Side-chain changes in a nanobody designed against a ketosteroid isomerase-like protein

A surface made mostly of small or polar side chains gives a binder little hydrophobic area to bury, and any polar group it covers needs a partner to replace the water that was displaced. The site examined here, on a ketosteroid isomerase-like protein from Pseudomonadota, posed that problem across a patch of helices, strands and loops. All structures and all effects on binding described below were computed by structure prediction, and none was measured in a laboratory.

Target sequence: MTTLTMDVLNKIIDAFNAHDVDTLVDSFAEDGEFLLAAGPDIWGTRLKGKAAIREALTKRFATTPDIQWTEGKNWIIGDKALSEWRVTATQPNGDKLDLRGCDLWEFRGDKIVKKDTYYKQIVK

Starting nanobody (VHH) sequence: QVQLQESGGGLVQPGGSLRLSCAASGFTVGDPTMSWVRQAPGEGREWVSTIFAKGDTAYYADSVEGRFTIARDNVKNTLYLLMDSLKSDDTAVYYCARLAATRRGRPQLYWGQGTQVTVSS

Backbone model:
């Protein structure tokens, strides 16, 4: 029986920073969901299943090739985790992304069932 | 230590073609994801194209789709950008970028020095 550990979570976070779509998709459960920070609904955009997640991650890394998550702190509580970080990127239109955010994670064993992403909102 | 060197830029007339190259040195395992970005005078960087490690799937900015082709030769460790139907708006310094792991395993984005493309009649 494989359980959620800090090594499991760190491997996933390292794969995000490496833009390693194959490792990331494999880290999700077959019924896993990725809730993006932005979208038309109160939960942002819901990506359900490995195919939708692969398509979205592939496009994200294509259009923002310098995206990185740094200054991370992580906590694990049973089969749940919390990550907080700083995300930086150059957006496709040249705008800079630089803000703090967090993920609420739910796992089944060592597979992601839900990754719920939140960004701080910068208001000028 | 990974190093990137772009070449193939120059002066070309509108409607012309160029092939940019990005030679990578330093050994890495696997077929990395690589990108072209460009920067016009007085502007920020603009993403142009990306080719993914697996499957050689390519994506393009709307402004260049249908005119530019990204390709790579993993034997020569070289990335290409084939540019056709060039317009004055394509004038910029073109950079290649590669994500690579550091000694401590943390990913870092590497850039080349850039190659100038100038499209003018």
């Amino acid at each position: 029986m494989t359980t959620l550990t800090m090594d499991v979570l760190n491997k996933i976070i390292d794969a995000f920073n490496a833009h390693d779509v194959d490792t990331l998709v494999d880290s999700f459960a077959e019924d896993g969901e990725f809730l993006l920070a932005a979208g038309p609904d109160i939960w942002g955009t819901r990506l359900k299943g490995k195919a939708a997640i692969r398509e979205a991650l592939t496009k994200r890394f294509a259009t923002t090739p310098d995206i990185q998550w740094t200054e991370g702190k992580n906590w694990i509580i049973g089969d749940k985790a919390l990550s907080e970080w700083r995300v930086t990127a150059t957006q496709p239109n040249g705008d800079k992304l630089d803000l703090r955010g967090c993920d609420l994670w739910e796992f089944r064993g060592d597979k992601i069932v839900k990754k719920d992403t939140y960004y701080k909102q910068i208001v000028k | 230590q990974v190093q990137l060197q772009e070449s193939g830029g120059g002066l070309v007339q509108p409607g012309g073609s160029l092939r940019l190259s990005c030679a990578a040195s330093g050994f890495t395992v696997g077929d990395p994801t690589m990108s072209w970005v460009r920067q016009a005078p007085g502007e920020g960087r603009e993403w142009v194209s990306t080719i993914f490690a697996k499957g050689d799937t390519a994506y393009y900015a709307d402004s260049v789709e249908g005119r530019f082709t990204i390709a790579r030769d993993n034997v020569k460790n070289t990335l290409y950008l084939l540019m056709d139907s060039l317009k004055s708006d394509d004038t910029a310094v073109y950079y290649c970028a590669r994500l690579a792991a550091t000694r401590r395993g943390r990913p870092q984005l590497y850039w080349g020095q850039g190659t100038q493309v100038t499209v003018s009649s």

Residues were numbered sequentially along each chain, without an antibody numbering scheme. Each design was made from the best one so far, called the incumbent, and ranked against it. The starting nanobody, which was the first incumbent, could not be placed on the target with confidence.

The first design, Y59T+L99Q, gave a predicted loss. It replaced an aromatic ring in the binder's CDR2 and a leucine in CDR3 with polar side chains. Neither it nor the incumbent had a reliable binding mode, so no contacts explained the result. Removing nonpolar surface may have been costly, but the two changes could not be judged separately.

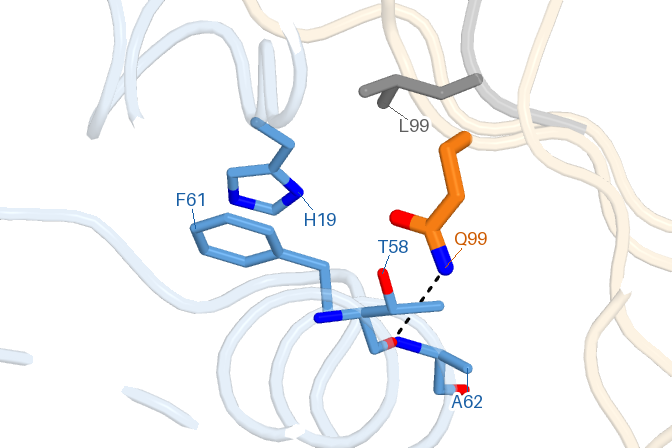
L99Q, with the old binder laid onto the new pose, showing the old side chain in gray, the new one in orange and target H19, T58, F61 and A62 in blue. Only one of the repeated predictions is pictured each time, with dashes for its possible hydrogen bonds; the text counts only contacts that most of the models share.

P107A left predicted binding about the same and was not kept. Alanine freed the binder's CDR3 backbone from the constraint of the proline ring, yet the nanobody's position on the target remained uncertain.

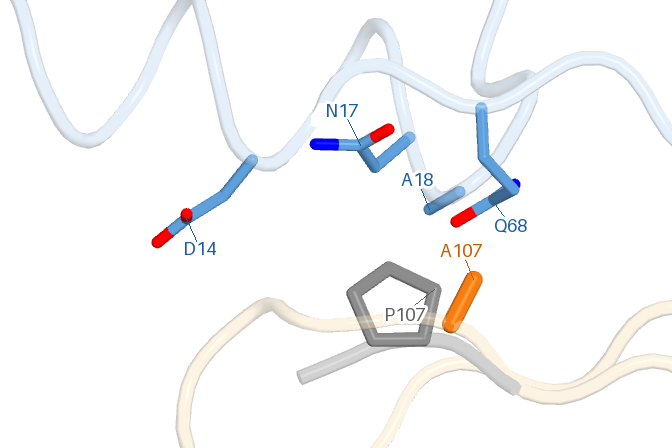
P107A beside target D14, N17, A18 and Q68.

For P32D+L109M, the outcome was a predicted loss. The design put a negative charge in place of a CDR1 proline and exchanged a branched CDR3 leucine for a more flexible methionine. With no dependable complex before or after, the loss could not be traced to a contact or to either change alone.

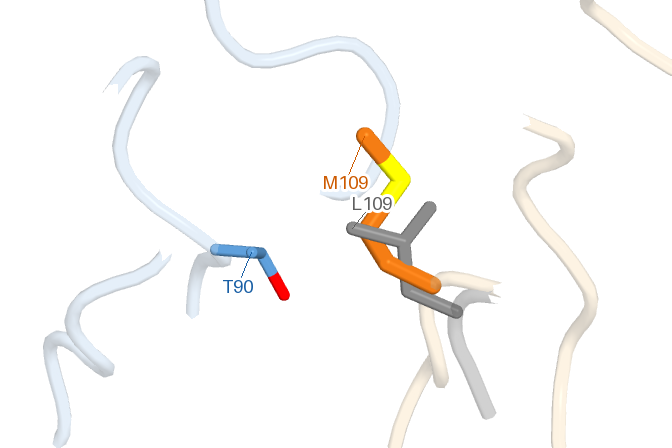
L109M near target T90, with the old binder laid onto the new pose.

T50F, in CDR2, led to a predicted loss. A small side chain bearing a hydroxyl became a large aromatic one. The placement was still too uncertain to show whether the added bulk or the missing hydroxyl mattered.

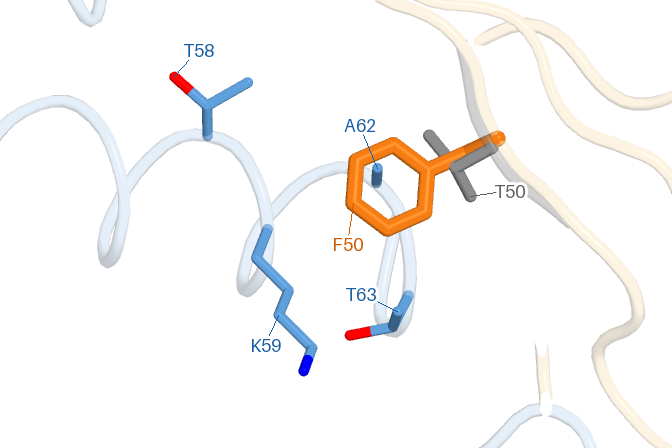
T50F with target T58, K59, A62 and T63, the old binder superimposed on the new pose.

At the same position, T50M also produced a predicted loss, again without a trustworthy complex. Methionine adapts its shape more readily than phenylalanine, so the two results together suggested that binder position 50 disfavored larger nonpolar side chains, whether rigid or flexible. The starting nanobody remained the incumbent.

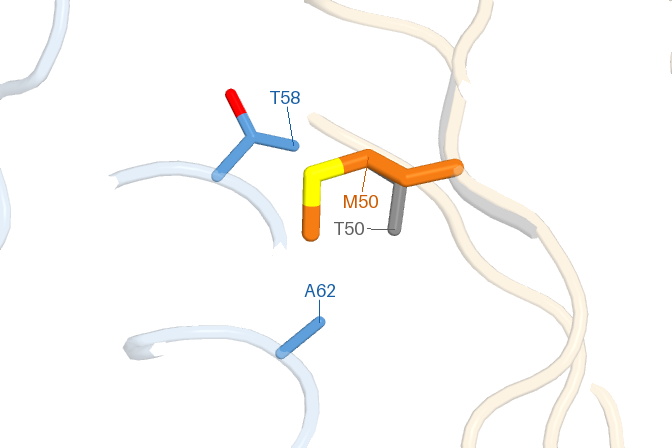
T50M with target T58 and A62, the old binder superimposed on the new pose.

F52M brought a predicted gain and became the incumbent. The nanobody now took up a defined position, with M52 of CDR2 grazing the helical target residues T58 and A62. A slender, flexible side chain may have fitted against this helix more easily than a rigid ring, although such light contact explained the gain only in part.

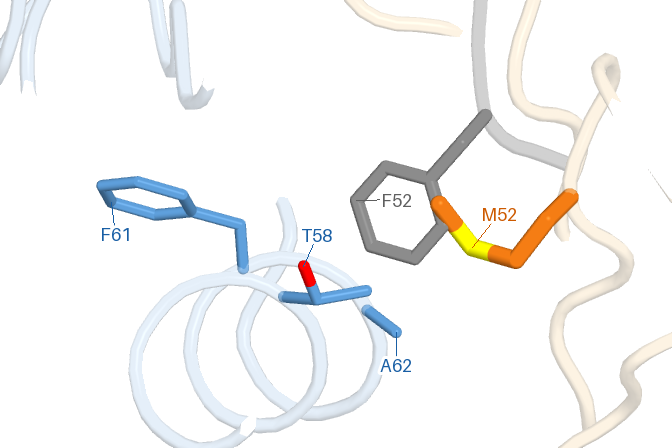
F52M beside target T58, F61 and A62.

T33N+P107G yielded a large predicted gain, and both changes were carried forward. In CDR1, T33 had made no consistent contact, and N33 only brushed target F61. In CDR3, P107 had rested against target N17 and A18, whereas G107 formed a backbone hydrogen bond to Q68 on a target strand. Binder M52 also settled more firmly against target A62. Removing the proline plausibly let the loop present its backbone to Q68, but neither change was tested alone, so the credit belonged to the pair.

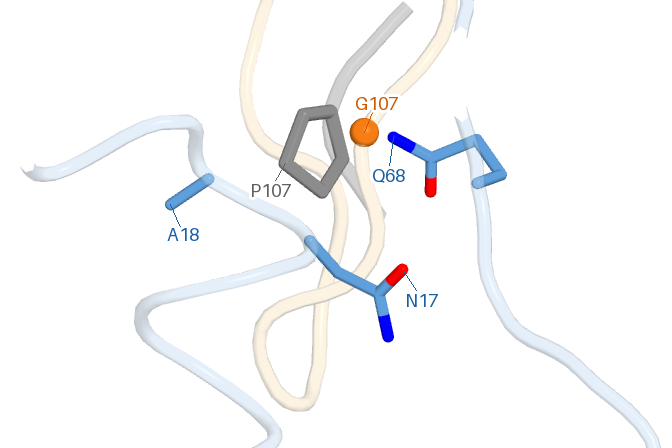
P107G with target N17, A18 and Q68.

With S35G+G105L came a large predicted loss. Binder S35 had lightly touched target A62 and P65, and binder G105 had done the same at target D14 and N17, but neither replacement held a stable contact. The nanobody shifted, so that its W47 no longer lay against target A62 and its L99 left target A18 and H19. Leucine may have disturbed a turn suited to glycine, or the new glycine may have loosened the end of CDR1. The pair was discarded.

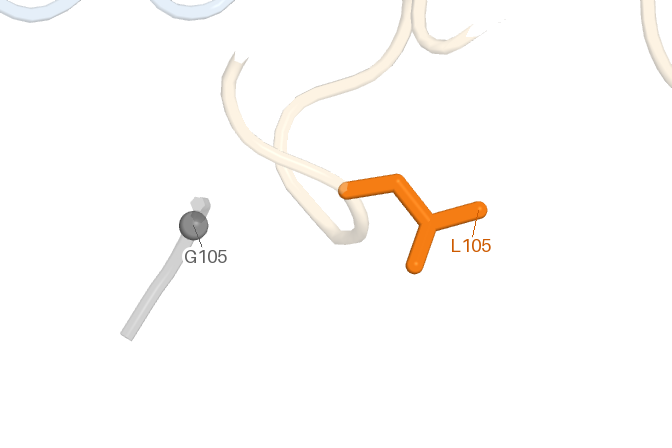
G105L, with the old binder laid onto the new pose and no target residue close enough to be drawn.

T50S gave a predicted gain and entered the incumbent. Both threonine and serine sat against target A62 and hydrogen-bonded to its backbone, so the contacts did not distinguish them. Serine retains the hydroxyl but lacks the methyl branch. Given the earlier losses with phenylalanine and methionine, a reasonable inference was that this position offered a hydrogen bond and very little room.

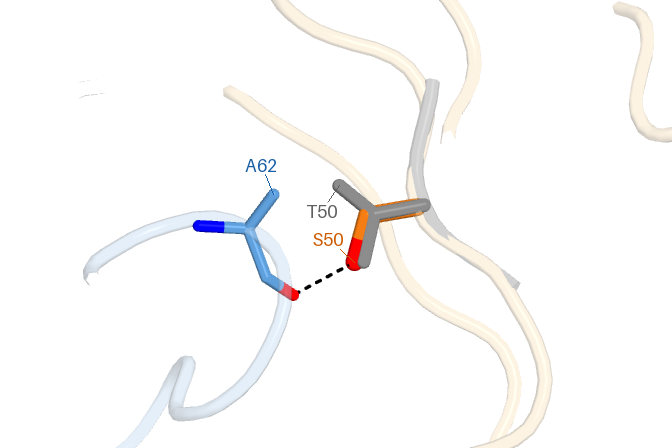
T50S against target A62.

D56G resulted in a predicted gain and was retained. This CDR2 position had no persistent contact with the target as either aspartate or glycine, but nearby binder M52 gained packing against target F61. The effect was probably indirect: removing a charge, or allowing backbone angles accessible mainly to glycine, may have helped the loop seat its methionine.

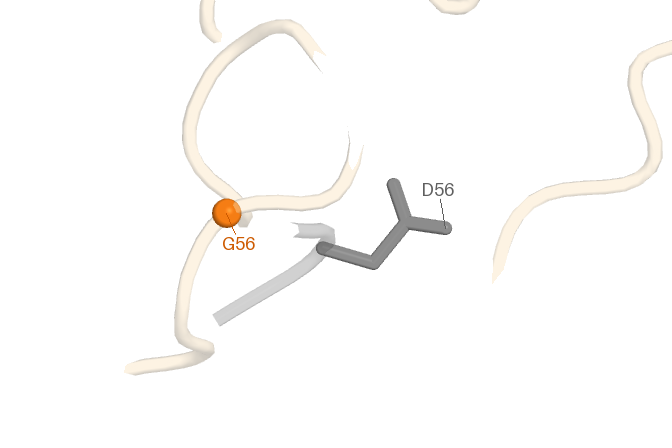
D56G, with no target residue near enough to be shown.

The outcome of S35I was a predicted loss, and the incumbent stood. Isoleucine lay against target P65 just as serine did in the incumbent. Elsewhere, the backbone hydrogen bonds from binder W47 to target P92 and from binder G105 to target N17 disappeared. An unfavorable approach between the positive charges of binder R45 and target K96 also went, evidently without compensating. The larger, branched side chain may have nudged the two surfaces out of register.

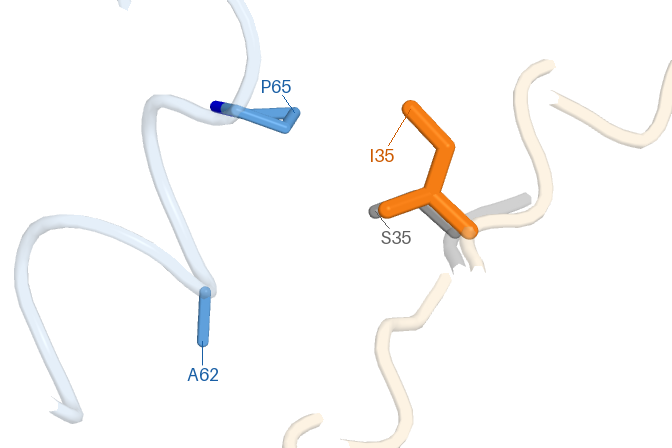
S35I beside target A62 and P65.

S50I caused a large predicted loss. Serine had both touched target A62 and bonded to its backbone, whereas with isoleucine the nanobody could no longer be placed reliably. Isoleucine adds bulk and has no hydroxyl to offer a buried backbone group. This agreed with the other variants at binder position 50, where serine had outranked threonine and every larger nonpolar residue had fared poorly.

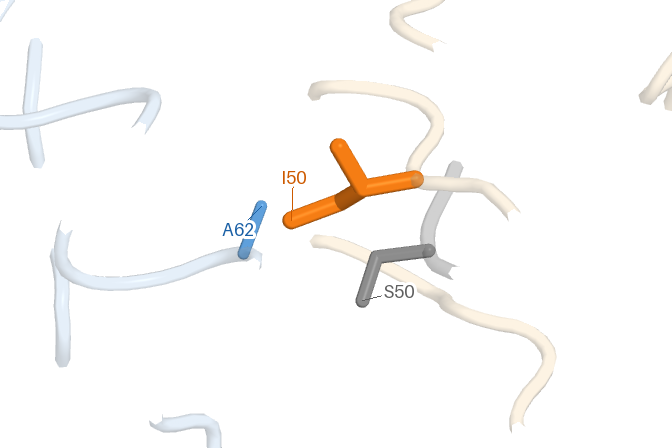
S50I near target A62.

G107T+L109W showed a large predicted loss. Locally, little seemed amiss: binder T107 still hydrogen-bonded to target Q68 and added contact with N17, while binder W109 covered target P65 and D66 as leucine had. However, the rest of CDR3 lost the packing of L99 on target A18, the bond from G105 to target N17 and the packing of R106 on target T70. Extra bulk at one or both positions probably displaced the loop, and neither change was kept.

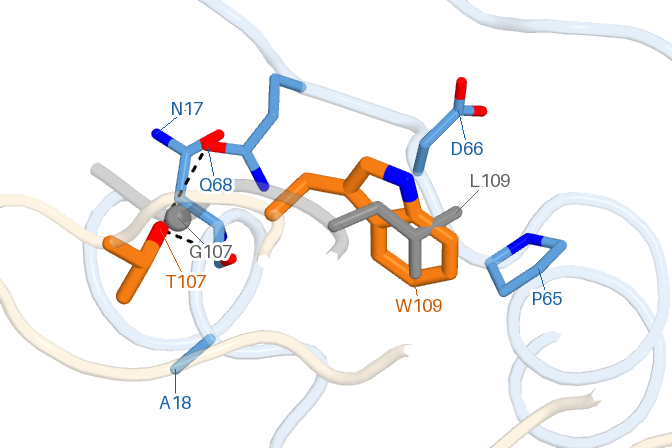
G107T+L109W with target N17, A18, P65, D66 and Q68.

L99P+R104S likewise ended in a large predicted loss. Binder L99 had nestled against target A18 and H19, whereas proline only skimmed H19 and P65, and the bond from binder G105 to target N17 was lost. Binder position 104 made no lasting contact as either residue. The contacts pointed toward proline, which shortens the side chain's reach and restricts the backbone, although a contribution from removing the arginine could not be excluded.

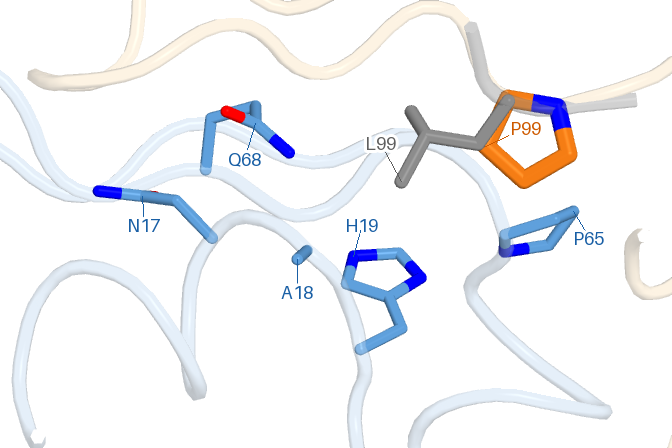
L99P among target N17, A18, H19, P65 and Q68.

G107A made essentially no predicted difference, so glycine stayed. Alanine preserved the backbone hydrogen bond to target Q68, suggesting that a methyl group fitted and that glycine's unusual flexibility was not required. Alanine had not helped at this position in the starting nanobody, so any benefit of a small residue here probably depended on the other changes.

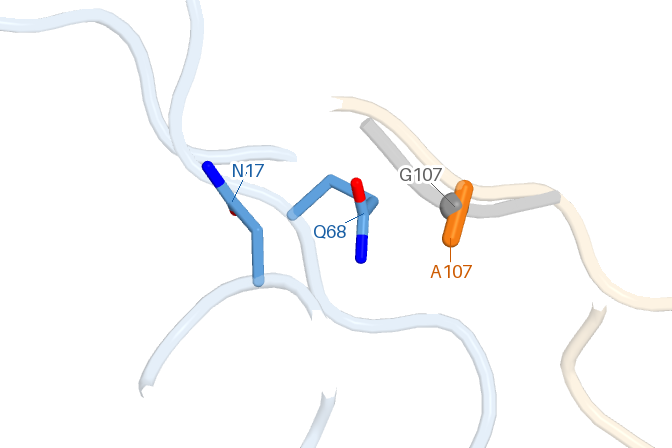
G107A beside target N17 and Q68.

After Y59F, predicted binding was about level with that of the incumbent, which kept its tyrosine. Either ring lay across target T58, K59 and A62, implying that the hydroxyl contributed little. The bond from binder G105 to target N17 vanished here without an evident penalty, which cautioned against blaming earlier losses on that bond alone.

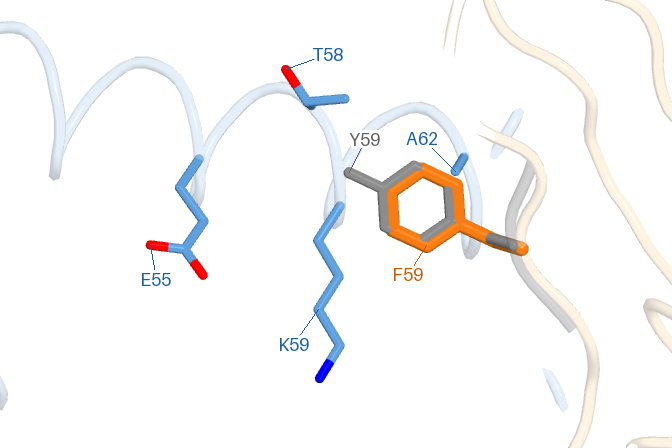
Y59F with target E55, T58, K59 and A62.

The best design overall carried T33N+T50S+F52M+D56G+P107G. It represented a large predicted gain over the starting nanobody, and its interface was modelled with confidence.

Its sequence was: QVQLQESGGGLVQPGGSLRLSCAASGFTVGDPNMSWVRQAPGEGREWVSSIMAKGGTAYYADSVEGRFTIARDNVKNTLYLLMDSLKSDDTAVYYCARLAATRRGRGQLYWGQGTQVTVSS

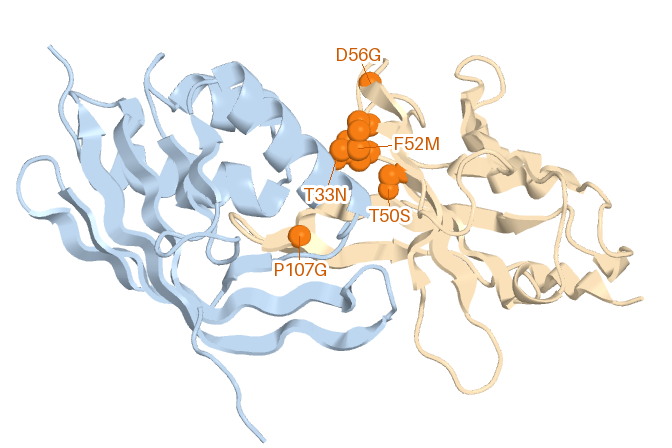
The whole final complex, with the target in pale blue, the binder in pale orange and the side chains that differ from the start as orange spheres.

Taken together, the predictions favored a binder that surrounded target A62 with nonpolar surface while satisfying its backbone. Binder S50 supplied a small hydrogen-bonding side chain, M52 a flexible one against target T58, F61 and A62, and position 59 an aromatic ring, either tyrosine or phenylalanine. Glycine was preferred to aspartate at binder position 56, away from direct contact. Two framework residues, never varied, also carried the modelled interface. W47 covered target A62, T63, P65 and P92 and bonded to the backbones of A62 and P92, while R45 formed a salt bridge with target D66 despite lying near target K96.

Across the rest of the site, the predictions favored a small serine at binder position 35 against target P65, leucine at 99 against target A18 and H19, and glycine or alanine at 107 with its backbone bonded to target Q68. Binder G105, R106 and L109 completed the CDR3 contacts, meeting target N17, T70 and the P65 and D66 pair, respectively. The clearest things to avoid were larger nonpolar side chains at binder position 50 and isoleucine at 35. On the weaker evidence of paired changes, the predictions also disfavored proline or glutamine at 99 and bulkier residues at 105, 107 and 109, such as leucine, threonine and tryptophan, respectively.